The target is the putative Se/S carrier protein-like domain-containing protein from Clostridium.

Target sequence: METIYIITFHSANNSLLAYKLLKNCRLKVVMIQTPCRLSAGCARSIEVKEKDIDTAVSTIKENSLSIQGIYKKFINPNTRRYDYVEVYY

Starting nanobody, numbered sequentially along the chain: EVQLVESGGGLVQPGRSLTLSCAASGSSFNLNQMGWYRQAPGKQRELVAAIVDEFAFYADSVKGRFTISRDNAKNSIYLQMNSLRPEDTALYYCARLKTPRSTKSYWGQGTQVTVSS

Predicted complex (target, then binder):
Amino acid sequence: METIYIITFHSANNSLLAYKLLKNCRLKVVMIQTPCRLSAGCARSIEVKEKDIDTAVSTIKENSLSIQGIYKKFINPNTRRYDYVEVYY
Amino acid sequence: EVQLVESGGGLVQPGRSLTLSCAASGSSFNLNQMGWYRQAPGKQRELVAAIVDEFAFYADSVKGRFTISRDNAKNSIYLQMNSLRPEDTALYYCARLKTPRSTKSYWGQGTQVTVSS
């Protein structure tokens, strides 16, 4: 129904701080394991709905936390698995 | 109206310690989401440490050496900097971390830390 976005980070420390800030702002965000398609290692990322993506990204950037990438999540109809397309903010 | 004033910077030798202080003035300013930033010449400003509610966060470059703390009775936050290195040389600022519900930026003027042999 609503588009899901994933925000990836260069470090676990940055992802945890970003998550806490967004949760304290009452944004409905979810800390997830970064999908292997987006990262080779064990990393944490933030899932956020389309209605909140602009607010989430601006909050993270305004606090000088760097974002590695932002992706739209969808189900690939050919593979029936999640797939991702990078977007820019 | 609300002011943040940093103090405690100075010139120190590598391996020494400094404590930075940040005093907030203003009647209803709370310190629940505060951070220390630094900016070295020619570099972008970076978040060094933050305290959000009861949790403290540190940049990898300072983890284990720096400690952030808050004293609500004194309306102040602190940064204890141990085992200082030349790469810690920067202008240090305290700030309230921004939220979507806040339109106002709260920054101090900064206090210089210089680590040189």

All structures and binding effects here are computed predictions, not laboratory measurements.

Problem: What does Asp53Gly, in the nanobody's CDR2 loop, do?

Solution: Predicted binding stays about the same, so the starting design remains the baseline, the best design so far. Glycine gives up a salt bridge with target Lys20 and a hydrogen bond to target Asn24. Those bonds may gain little over what the same groups get from water.

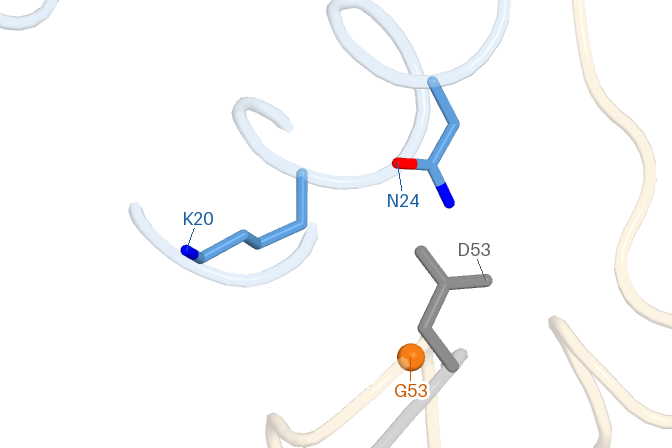
Asp53Gly beside target Lys20 and Asn24, with the old side chain in gray, the new residue in orange and the target's residues in blue. In every panel, a dashed line is a polar contact in that particular model; the description keeps to bonds found in a majority of the models.

Problem: How does Arg101Leu in CDR3 fare?

Solution: This candidate is predicted to bind much like the baseline and is set aside. Arginine has no lasting contact with the target, whereas leucine rests against target Cys25. That small hydrophobic contact appears to add little.

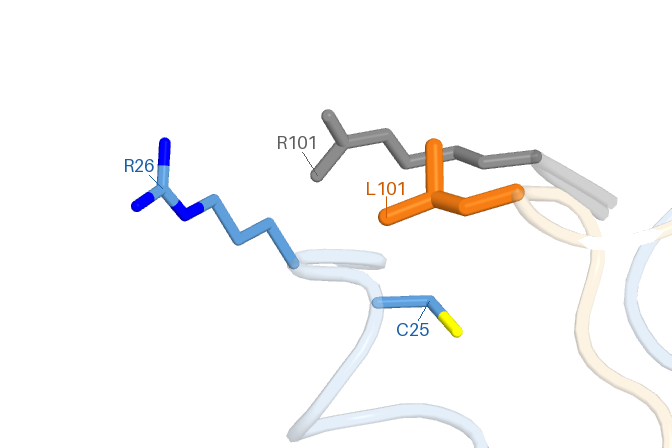
Arg101Leu, shown with target Cys25 and Arg26.

Problem: What comes of Ser105Asp, further along CDR3?

Solution: The mutation leaves predicted binding essentially unchanged and is not kept. Neither residue holds a contact with the target, so the new negative charge has no evident partner there.

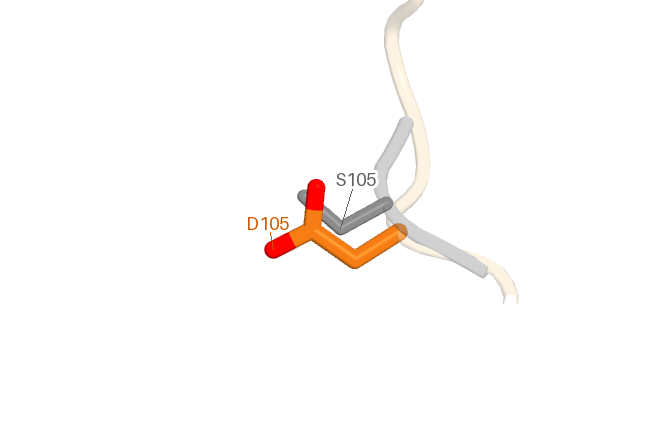
Ser105Asp, with no target residue near enough to draw.

Problem: What is the effect of Asp53Asn in CDR2?

Solution: No real change in binding is predicted, and aspartate stays. The neutral amide keeps the hydrogen bond to target Asn24 but loses the salt bridge with target Lys20. Binder Ala50 also loses contact with target Leu17. The charge at position 53 again looks dispensable.

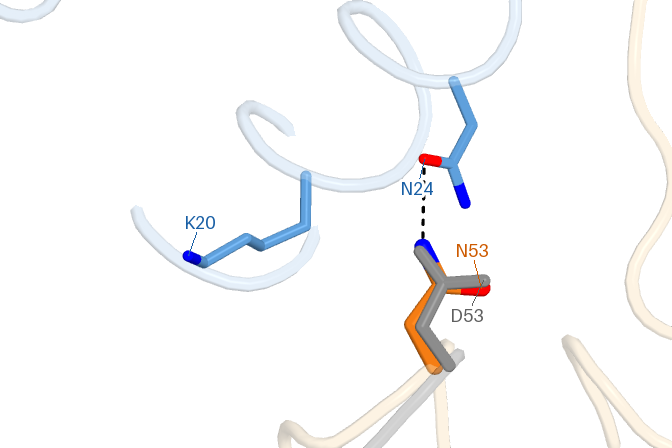
Asp53Asn, shown with target Lys20 and Asn24.

Problem: How does Pro100Phe in CDR3 compare?

Solution: Predicted binding holds level, so proline is retained. Proline lies against target Cys25, Thr55 and Thr59, and the larger aromatic ring trades Thr59 for target Leu27. Elsewhere, binder Asp53 loses its salt bridge and binder Lys98 parts from target Glu62, so gains and losses may cancel.

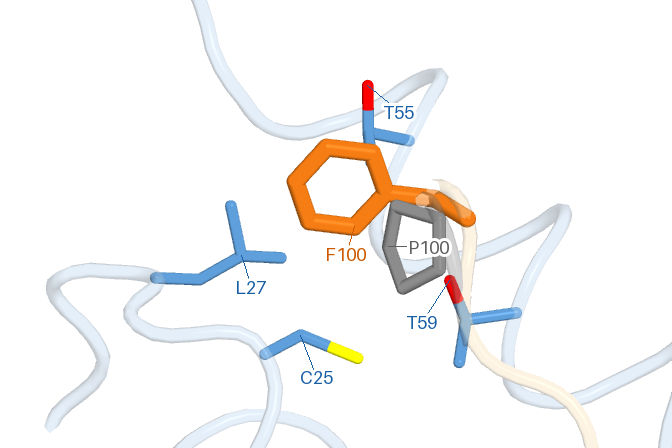
Pro100Phe among target Cys25, Leu27, Thr55 and Thr59.

Problem: What about Asp53Thr in CDR2?

Solution: It makes no appreciable difference to predicted binding and is dropped. Threonine only grazes target Asn24, making neither aspartate's hydrogen bond there nor its salt bridge with target Lys20. Like glycine and asparagine, it suggests a tolerant position.

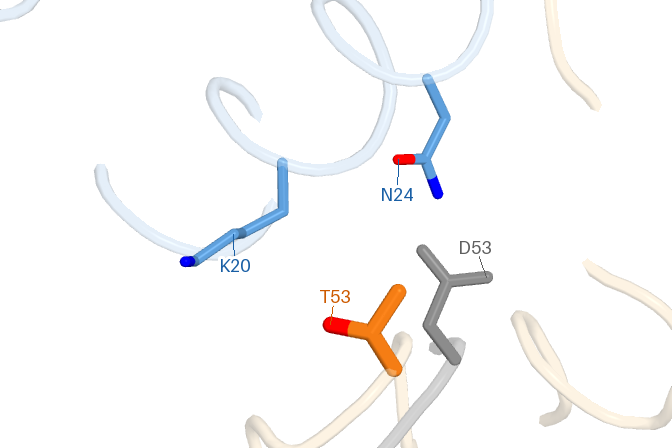
Asp53Thr beside target Lys20 and Asn24.

Problem: What happens with Lys98Arg in CDR3?

Solution: The mutation is predicted to strengthen binding, and this candidate becomes the baseline. Lysine leans against target Glu62, while arginine forms a salt bridge with it. The backbone hydrogen bond to target Asn63 persists, though binder Asp53 loses its salt bridge with target Lys20. Arginine's broad guanidinium group may reach the glutamate more easily in this candidate, which need not make the pairing essential.

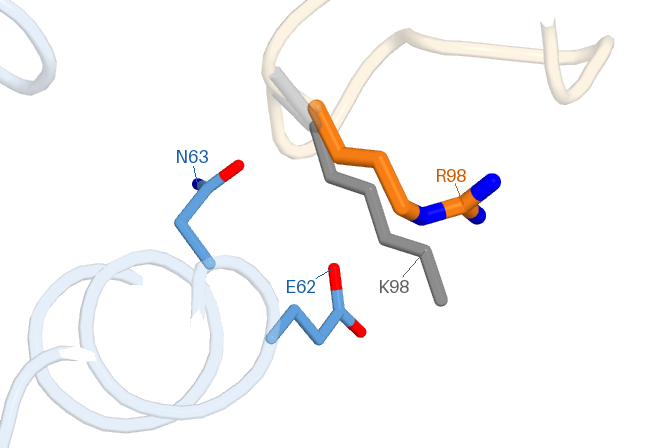
Lys98Arg, shown with target Glu62 and Asn63.

Problem: What does Phe55Asp in CDR2 do on this baseline?

Solution: It is predicted to strengthen binding and is carried forward with Arg98. Phenylalanine touches target Leu16, Leu17 and Lys20, whereas aspartate forms a salt bridge with Lys20. Binder Val52 and Asp53 also settle against that lysine, and Asp53 regains its salt bridge, while binder Phe57 loses touch with target Asn13 and Asn14. A negative charge seems to suit the lysine's surroundings better than a ring at position 55.

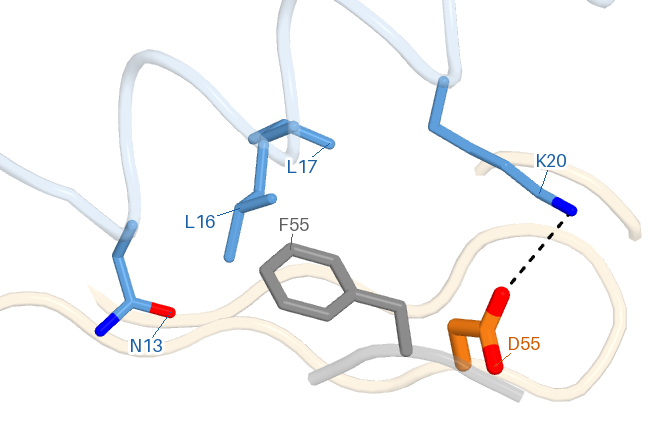
Phe55Asp among target Asn13, Leu16, Leu17 and Lys20.

Problem: How does Thr99Asn in CDR3 turn out?

Solution: Binding is predicted to be about equal, and threonine stays. Threonine sits against target Cys25, which the more polar asparagine only brushes. Close contact here apparently matters little.

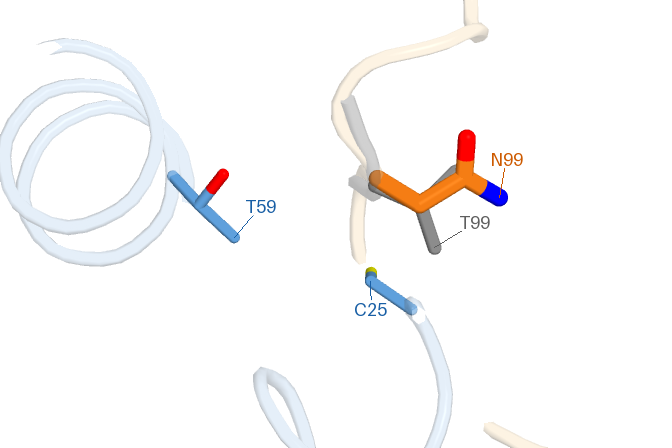
Thr99Asn beside target Cys25 and Thr59.

Problem: What follows from Val52Tyr in CDR2?

Solution: This mutation is predicted to weaken binding greatly and is rejected. Valine fits against target Lys20 and Leu21. Tyrosine also reaches target Leu17 and Asn24 and hydrogen-bonds to the Lys20 backbone, and binder Leu47 meets target Leu65. However, the binder's framework Tyr37 loses its hydrogen bond to the backbone of target Asn63, and binder Ala50 and Asp53 no longer lie against target Leu17 and Lys20, respectively. The bulky ring probably shifts the nanobody on the target helix, costing more than its new contacts return.

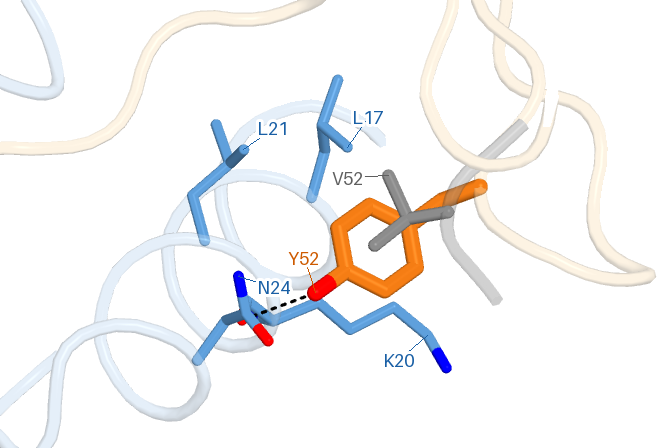
Val52Tyr among target Leu17, Lys20, Leu21 and Asn24.

Problem: How does Phe57Tyr in CDR2 fare?

Solution: Predicted binding is much the same, so the baseline stands. Both rings cover target Leu16, Leu17 and Lys20, and the added hydroxyl finds no steady hydrogen bond to the target.

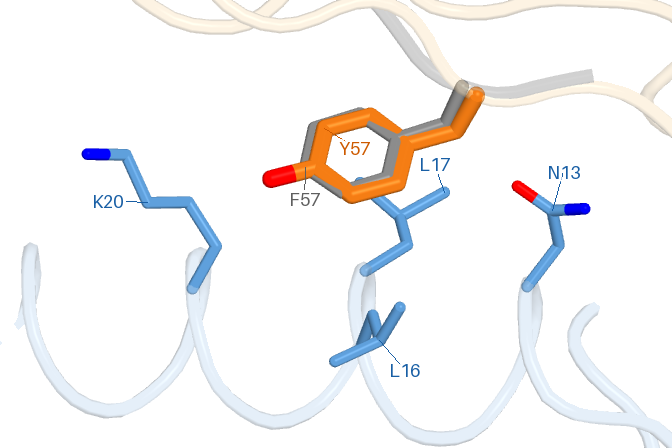
Phe57Tyr, shown with target Asn13, Leu16, Leu17 and Lys20.

Problem: What comes of Thr103Pro in CDR3?

Solution: Proline is predicted to strengthen binding and joins the baseline. Neither residue keeps a contact with the target. Elsewhere, binder Thr99 gains contact with target Leu21, while binder Arg98 and Pro100 draw away from target Glu62 and Thr55, respectively. These shifts do not clearly explain the gain. Proline restricts the backbone and might help hold the loop in a suitable shape.

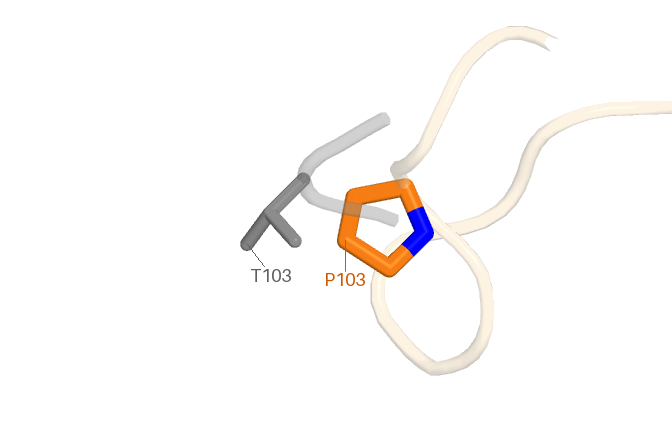
Thr103Pro, with no target residue within drawing distance.

Problem: What is the effect of Arg98Gly in CDR3?

Solution: The candidate roughly matches the baseline in predicted binding, and arginine is kept. Glycine preserves the backbone hydrogen bond to target Asn63. Binder Leu47 and Leu97 pick up target Leu17, binder Pro100 meets target Leu22, and binder Thr99 loses target Leu21 and Cys25. Arginine already lacks its salt bridge in this baseline, which may be why its side chain can go despite the earlier gain.

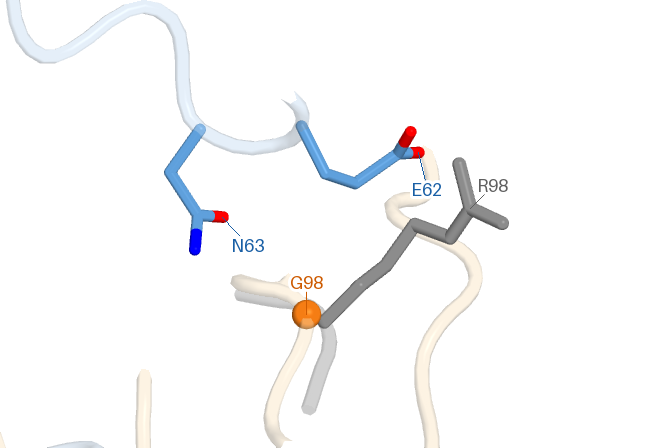
Arg98Gly beside target Glu62 and Asn63.

Problem: What does Phe57Tyr do with Pro103 in place?

Solution: Predicted binding again holds steady, and phenylalanine remains. Either ring rests on target Leu16, Leu17 and Lys20, suggesting that the shared aromatic surface does the work.

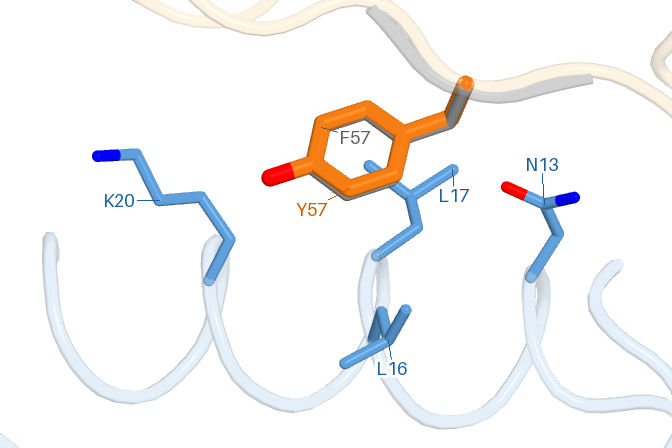
Phe57Tyr among target Asn13, Leu16, Leu17 and Lys20.

Problem: How does Arg101Leu in CDR3 compare on this baseline?

Solution: It is predicted to leave binding about where it is and is not adopted. Arginine now touches target Cys25 and lies near the likewise positive target Arg26. Leucine keeps the contact and removes the charge, so any repulsion seems minor.

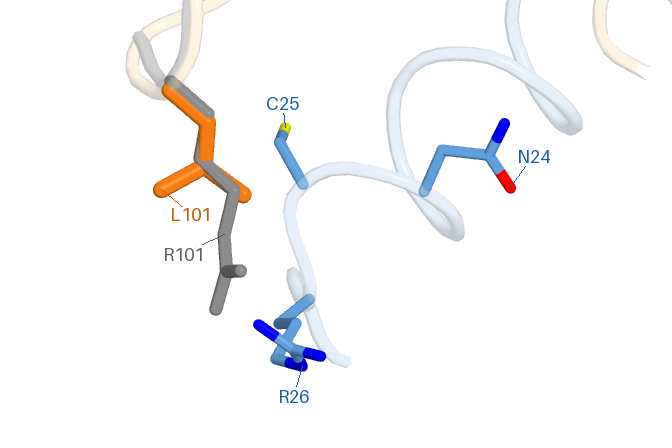
Arg101Leu, shown with target Asn24, Cys25 and Arg26.

Problem: What about Arg101Lys at the same position?

Solution: Predicted binding is effectively unchanged, and the baseline stays. Like arginine, lysine touches target Cys25 and places a positive charge near target Arg26, so the local chemistry hardly differs.

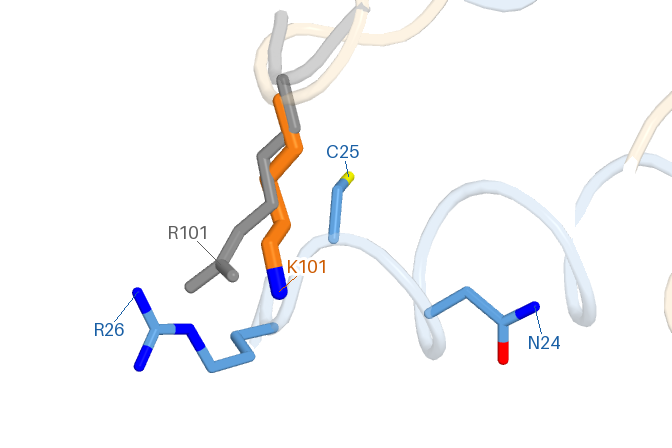
Arg101Lys beside target Asn24, Cys25 and Arg26.

The best design overall carries Phe55Asp, Lys98Arg and Thr103Pro, which together are predicted to strengthen binding greatly over the start, with a confidently modelled interface.

Its sequence: EVQLVESGGGLVQPGRSLTLSCAASGSSFNLNQMGWYRQAPGKQRELVAAIVDEDAFYADSVKGRFTISRDNAKNSIYLQMNSLRPEDTALYYCARLRTPRSPKSYWGQGTQVTVSS

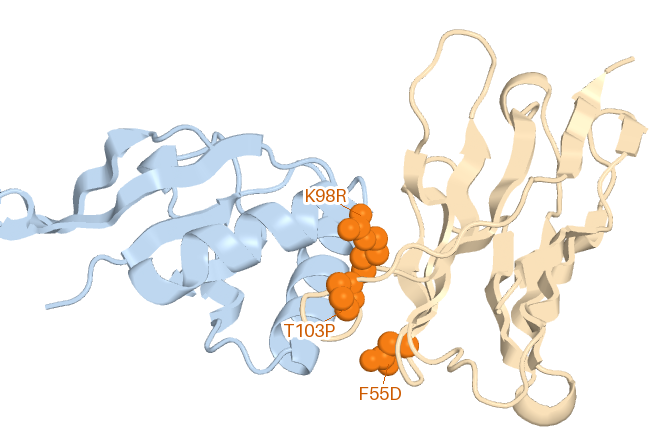
The whole final complex, with the target in pale blue, the binder in pale orange and the side chains that differ from the start as orange spheres.

The predictions favor a binder that surrounds target Lys20 with both charge and nonpolar surface. In CDR2, that means an acidic residue at 55, a compact hydrophobic one at 52 and an aromatic ring at 57, which also covers target Leu16 and Leu17. Binder Asp53 pairs with the same lysine, but is replaceable in the starting design. The best design also retains hydrogen bonds from binder Tyr37 to the target Asn63 backbone and from the binder Tyr58 backbone to target Asn13, with binder Ala50 against target Leu17 and binder Leu97 against target Leu21 and Asn63. No candidate varies those binder positions.

In CDR3, the predictions favor proline at 103 and arginine over lysine at 98, although glycine serves about as well in the best design and keeps the backbone bond to target Asn63. Binder positions 99 to 101 gather around target Cys25 and tolerate the replacements tried. The main thing to avoid is a bulky ring at 52, which adds contacts locally but appears to disturb the fit elsewhere.